Client: This site has a tryptophan in a loop, near a stretch of target strand. The target is a TF-B3 domain-containing protein from Camelineae, and the binder is an 88-residue minibinder.

Target: MVDTELYPDKPFDADSPWNILITLTPSDIGLSNMITFPKEIVENKMLPFLPDNFIGYLDFFDFDTEVVTTLTVKEDADGNFQFHGWSMVLQRKNYKTGDIIGFWSDAYNSRFNFQLLMIA

Starting binder: SLRLVISDPIARRIVEIVADLLKELGVSDDIIVRYPPPVQKGDKTIYWFALQSPEDNALFLVKGEVKKGKLTIEVQTLEGKTYVLRVR

Backbone model:
Amino acid sequence: MVDTELYPDKPFDADSPWNILITLTPSDIGLSNMITFPKEIVENKMLPFLPDNFIGYLDFFDFDTEVVTTLTVKEDADGNFQFHGWSMVLQRKNYKTGDIIGFWSDAYNSRFNFQLLMIA
Amino acid sequence: SLRLVISDPIARRIVEIVADLLKELGVSDDIIVRYPPPVQKGDKTIYWFALQSPEDNALFLVKGEVKKGKLTIEVQTLEGKTYVLRVR
Repeated sequence: MVDTELYPDKPFDADSPWNILITLTPSDIGLSNMITFPKEIVENKMLPFLPDNFIGYLDFFDFDTEVVTTLTVKEDADGNFQFHGWSMVLQRKNYKTGDIIGFWSDAYNSRFNFQLLMIA
Repeated sequence: SLRLVISDPIARRIVEIVADLLKELGVSDDIIVRYPPPVQKGDKTIYWFALQSPEDNALFLVKGEVKKGKLTIEVQTLEGKTYVLRVR
């Protein structure tokens, strides 16, 4: 027997593997060689999980291909984070504008993990 | 109908229960399931799923928690609605 209750304002678990959702823009899939994370996502959901000795690069593990890609972090003038080297990920899998990728921190492995969740 | 064969019987039961909820909500039966491995935290086992309905252009994030043989499931829509399902 399953009892179902609706909680319209209950936040989803903060430890969820897909607590960072990025909808890909044309820039993220083009020739820029970077994926951009909005400032508010970075400040609230990424910076608290970075190591104290963070030196401007971060490993990203693709759960779909099981490949690790090291990306270089640069901050733009608006405070968004640009992760450079993203073309290596695009070469392994065909992404489109509007696709949704879920990211989450993995402190044990000192990386972020990601997985394609929704195909546009 | 589910497109993925799930060998873990607990994972399969969670997806089946959620699929029944989605059917009641009017979501099409053709669901794509994505899941990382479950996580053991103390006396709890936590299952995570992402369910996509391509026909409805919908995504559902699912947490299944098993503690002392009791299963609780949370399903969140992109609009922020959260359904809590308690299985006796």

How do they meet?

Consultant: All structures and outcomes here are computer predictions, not measurements. The tryptophan is the target's Trp18, and the binder's Pro36, Trp48, Ala50 and Leu61 lie against it. The binder's sixth strand pairs with the target's N-terminal strand, while its Leu59 meets the target's Leu117 and Met118. Each round mutates the running best, which is replaced only when a design ranks higher.

Client: What do V87L and R88K do?

Consultant: The design ranks about level with the start. At the end of the binder's sixth strand, Leu87 reaches the target's Val2, which valine only grazed. Lys88 loses arginine's packing against target Met1 but keeps the backbone hydrogen bond, which needs no particular side chain.

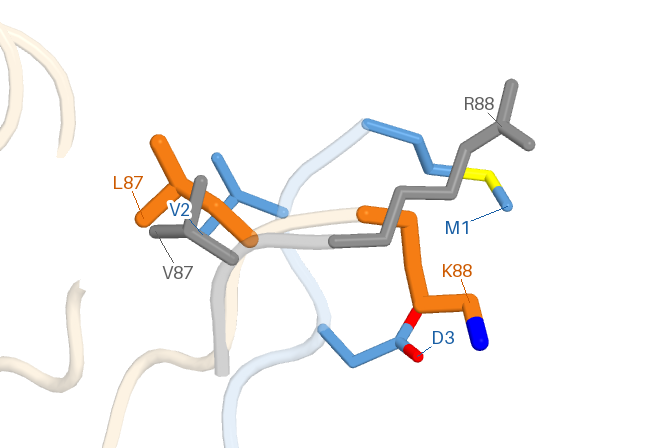
R88K and V87L near target Met1, Val2 and Asp3, with old side chains in gray, new ones in orange and target residues in blue. The close-ups each come from a single predicted structure, whose polar contacts are dashed; some don't hold up in repeat predictions, and the text doesn't count them.

Client: And K81R with R88F?

Consultant: Predicted affinity is essentially unchanged. On that same strand, Arg81 settles against the target's Leu6, and Phe88 adds contact with target Asp3 while holding on to Met1. Extra contact here brings no evident gain.

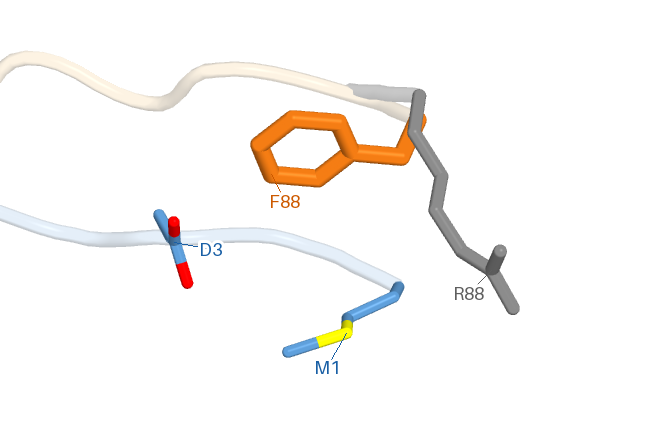
R88F beside target Met1 and Asp3.

Client: How about L21M and F49Y?

Consultant: They are expected neither to help nor to hurt. In the binder's first helix, Met21 loses leucine's faint touch on the target's Thr4. Residue 49, in its third strand, only skims target Trp18 with either ring.

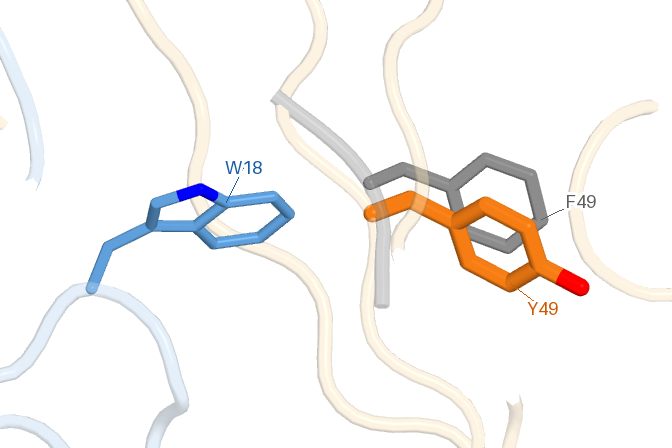
F49Y near target Trp18.

Client: What happens with W48V and A50I?

Consultant: The design ranks lower. Trp48, in the binder's third strand, originally spreads across the target loop from Phe12 to Trp18, and Ala50 fits against target Trp18 and Leu117. The mutant has no reliable modelled placement, so its contacts are unknown. Losing the broad ring or crowding the alanine's space could each be responsible.

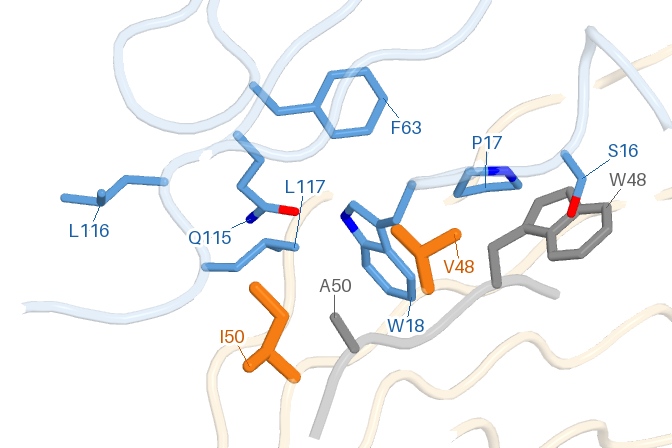
W48V and A50I with target residues including Pro17, Trp18 and Leu117.

Client: What about L78K and V84A?

Consultant: The ranking holds steady. Lys78, in a binder loop, lies against the target's Met118, whereas leucine brushed target Leu21 and Ile100. Ala84 still touches target Tyr7, though valine's backbone bond to target Glu5 is gone.

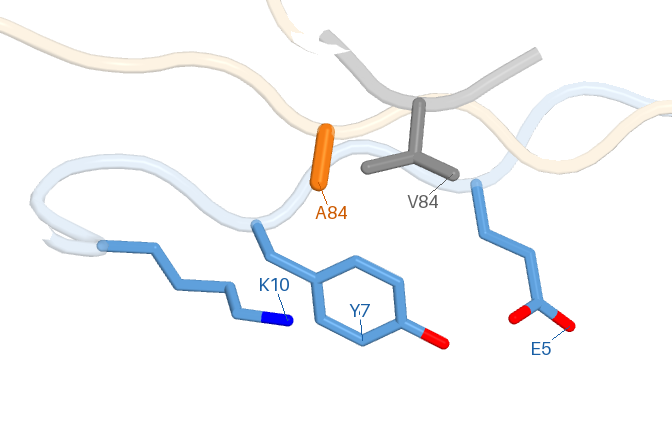
V84A near target Glu5, Tyr7 and Lys10.

Client: And K81D plus Y83Q?

Consultant: Predicted affinity stays much the same. Asp81 is as peripheral as the lysine, and Gln83 adds the target's Thr4 to tyrosine's contact with Leu6. The binder's Gly80 gains backbone bonds to target Asp9 and Lys10, while its Ile17 loses target Val2, so the changes may offset one another.

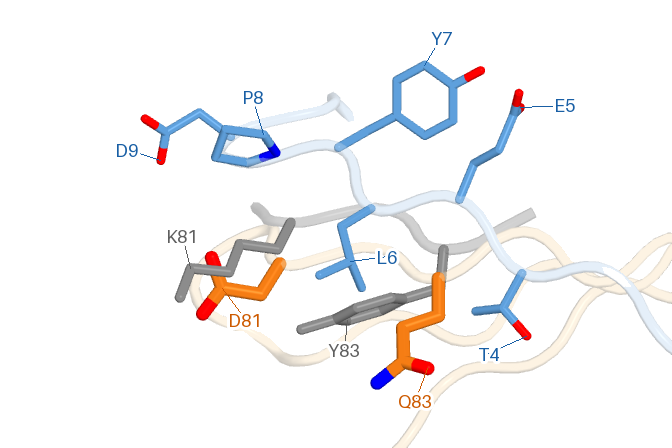
Y83Q and K81D along target residues Thr4 to Asp9.

Client: What comes of Y35S and P36L?

Consultant: The design ranks far higher and becomes the running best. Proline, in a binder loop, touched the target's Trp18 and Phe63. Leucine keeps both and reaches target Pro17 and Trp104, while the binder's Arg34 now leans on target Leu116. A longer nonpolar side chain plausibly fills this aromatic patch better. Neither tyrosine nor serine at 35 has a steady contact here, but the mutations arrive together, so the credit cannot be divided.

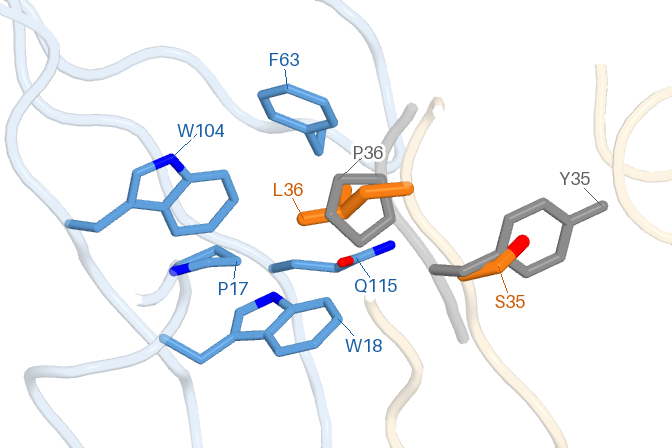
P36L and Y35S with target Pro17, Trp18, Phe63, Trp104 and Gln115.

Client: How do L61F and R86N fare?

Consultant: They rank alongside the new running best. In the binder's fourth strand, Phe61 extends leucine's contact with the target's Phe12 to Trp18, Leu21 and Leu117, although binder Asn57 loses target Met118. Asn86 keeps the backbone bond to target Asp3. Touching more residues does not necessarily mean fitting better.

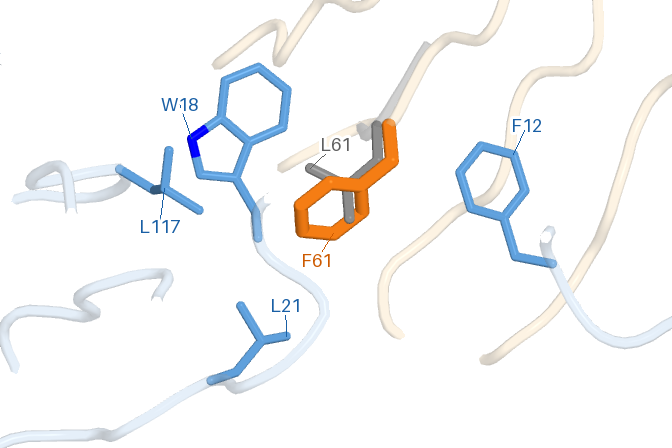
L61F among target Phe12, Trp18, Leu21 and Leu117.

Client: And L59F with R86K?

Consultant: This pair is expected to hurt. Phe59, in the fourth strand, meets the same target residues as leucine, Leu117 and Met118, and Lys86 retains the backbone bond to target Asp3. The binder's Arg34 loses its packing on target Leu116. Since position 86 accepted asparagine, an awkward fit of the ring at 59 is my guess, but the contacts do not settle it.

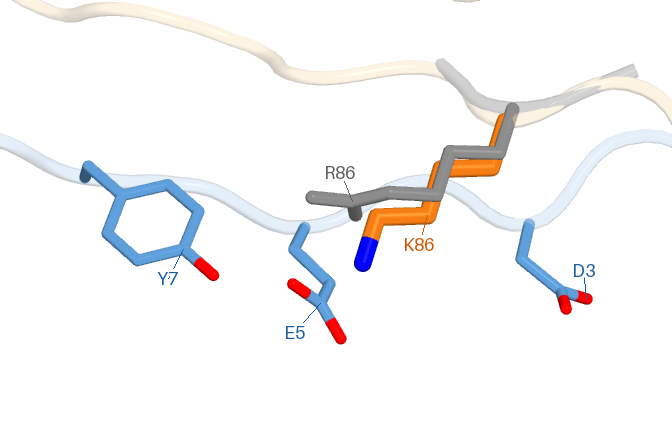
R86K near target Asp3, Glu5 and Tyr7.

Client: What does F49V do alone?

Consultant: It leaves predicted affinity about where it is. Valine grazes the target's Trp18 just as phenylalanine does, so the ring seems dispensable at the interface.

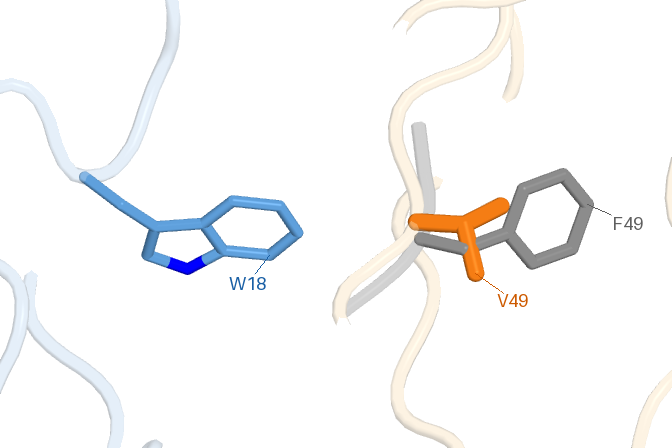
F49V near target Trp18.

Client: What about I32Y and L36P?

Consultant: Predicted affinity decreases. Restoring proline at 36 gives up the target's Trp104, though Pro17, Trp18 and Phe63 stay in contact. Residue 32, in the binder's first strand, has no lasting contact either way. With Ser35 still present, this suggests that Leu36 matters, although Tyr32 could contribute to the drop.

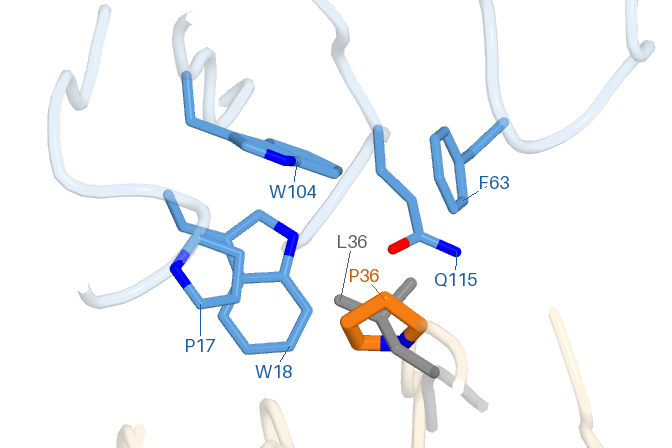
L36P with target Pro17, Trp18, Phe63 and Trp104.

Client: And G80N?

Consultant: The rank hardly moves. Glycine, at the start of the binder's sixth strand, only skims the target. Asparagine makes a backbone bond to target Asp9, without apparent benefit.

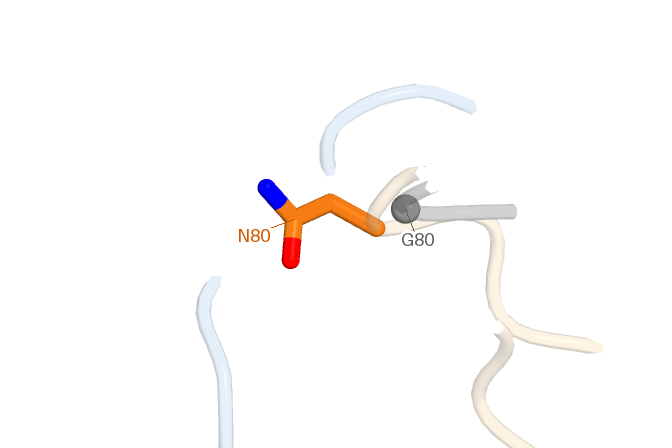
G80N, with no target residue close enough to be drawn.

Client: How does L85V fare?

Consultant: No real change in affinity is predicted. Valine keeps leucine's contact with the target's Val2 and adds Thr4, so either nonpolar side chain seems to serve along the paired strands.

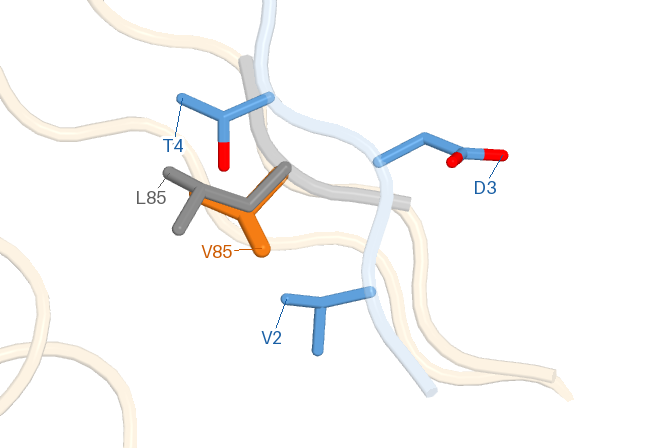
L85V beside target Val2, Asp3 and Thr4.

Client: What about F49N?

Consultant: It ranks level with the running best. Even a small polar residue leaves the faint contact with the target's Trp18 as it is, consistent with this side chain contributing little to the interface.

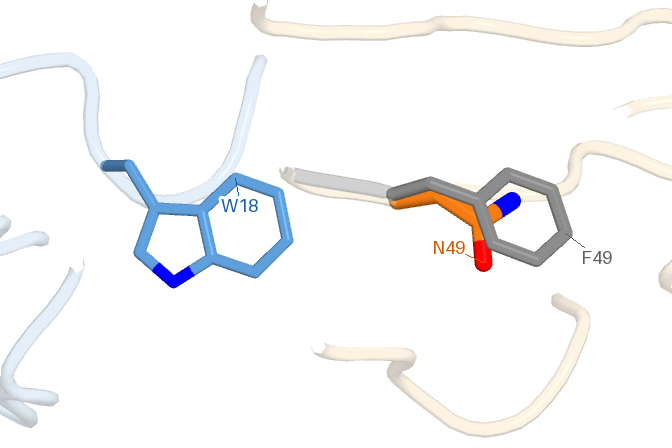
F49N near target Trp18.

Client: And A58P with L59N?

Consultant: Predicted affinity decreases sharply. Leu59 rests on the target's Leu117 and Met118, whereas asparagine only brushes Ile100 and Leu117. Pro58 loses alanine's slight touch on target Met118. A polar amide is a poor partner for this greasy surface, and proline removes a backbone hydrogen-bond donor from the binder's fourth strand. Either could explain the loss.

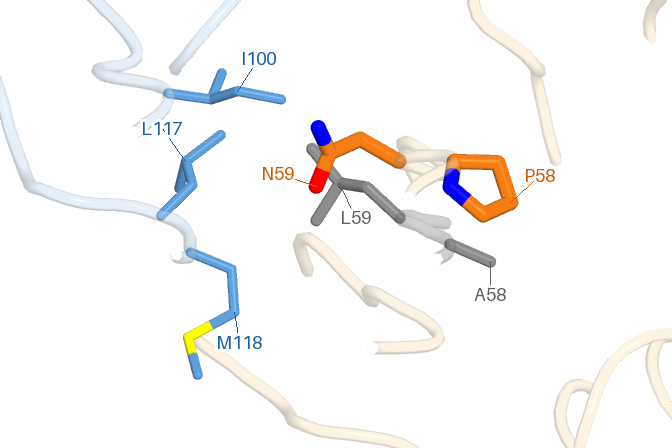
L59N and A58P near target Ile100, Leu117 and Met118.

Client: What do Q52R and Q76V do?

Consultant: Together they rank lower. Gln52, in the binder's third strand, hydrogen-bonds to the backbone of the target's Ile119. Arginine bonds to target Leu117 instead, still touching Met118. In the fifth strand, Val76 keeps glutamine's contact with target Phe12. The longer arginine may suit this spot less well, but neither mutation is tested alone.

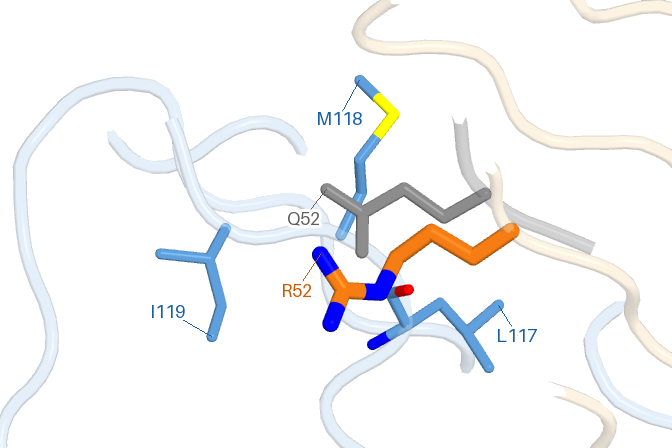
Q52R beside target Leu117, Met118 and Ile119.

Client: And T82L?

Consultant: It is expected to help, and it joins the running best. Threonine, in the sixth strand, hydrogen-bonds to the backbone of the target's Lys10. Leucine gives that up, but keeps the backbone pairing with target Tyr7 and lies against both Lys10 and Phe12. Burying more nonpolar surface probably outweighs the lost bond, even though the salt bridge from binder Glu74 to target Lys10 also disappears.

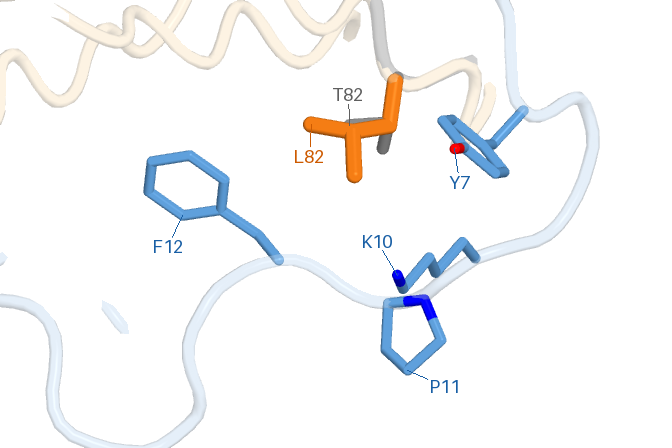
T82L with target Tyr7, Lys10, Pro11 and Phe12.

Client: What about L21F and L82F?

Consultant: Predicted affinity increases, and both carry forward. The binder's Phe21 reaches from its helix to rest on the target's Thr4, which leucine only grazed. Phe82 trades contact with target Phe12 for packing against Tyr7, keeping Lys10 and the backbone pairing, and binder Glu74 regains its salt bridge. Both rings plausibly fill space along the target's N-terminal segment, but their separate shares are unknown.

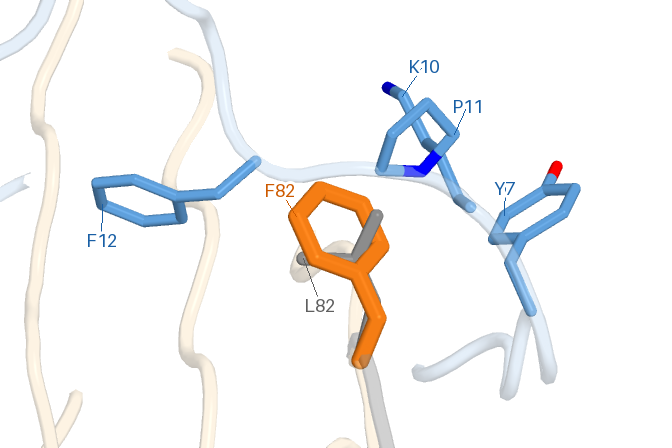
L82F with target Tyr7, Lys10, Pro11 and Phe12.

Client: And W48Y?

Consultant: The design ranks about the same, so tryptophan stays. Tyrosine loses the target's Ser16 but still covers Pro17 and Trp18, suggesting that a smaller aromatic ring can do this job.

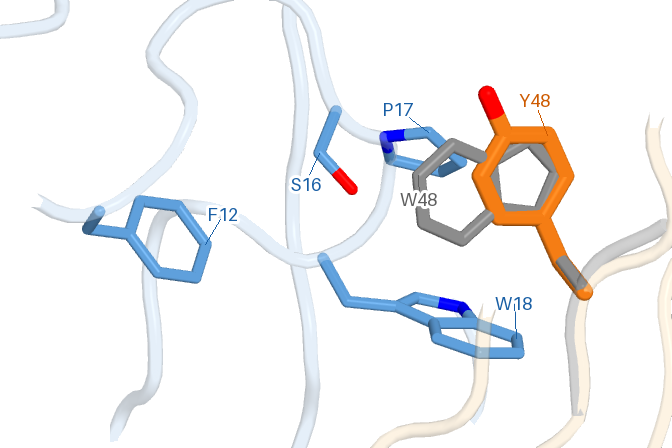
W48Y with target Phe12, Ser16, Pro17 and Trp18.

Client: Which design is best overall?

Consultant: The one carrying L21F, Y35S, P36L and T82F, the last reached by way of leucine. It ranks far higher than the start, and its interface is modelled with confidence.

Final binder: SLRLVISDPIARRIVEIVADFLKELGVSDDIIVRSLPPVQKGDKTIYWFALQSPEDNALFLVKGEVKKGKLTIEVQTLEGKFYVLRVR

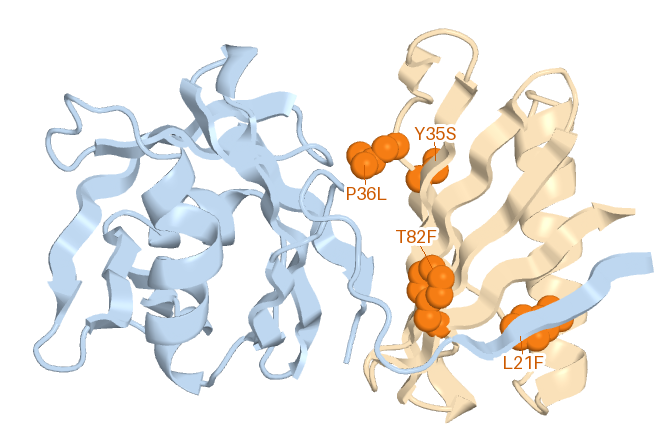
The whole final complex, with the target in pale blue, the binder in pale orange and side chains that differ from the start as orange spheres.

Client: So what does this target want from a binder?

Consultant: The predictions favor nonpolar cover around the target's Trp18: leucine at binder position 36, reaching target Trp104, an aromatic ring at 48 and a small alanine at 50. Around the target's Leu117 and Met118, they favor keeping the binder's Leu59, with Arg34 and Gln52 hydrogen-bonding to the nearby target backbone.

Along the target's N-terminal strand, the better designs keep the backbone pairing and put a large nonpolar residue at binder position 82, the one gain traced to a single mutation. The best also has phenylalanine at 21, against target Thr4. Binder positions 49, 80, 81 and 83 to 88 appear tolerant of the substitutions tried.

The predictions disfavor shrinking 48 while enlarging 50, returning proline to 36, replacing Leu59 with a polar or bulkier residue, putting proline at 58, and exchanging both glutamines at 52 and 76. Each of these warnings comes from paired mutations, so the blame on any single residue remains an inference.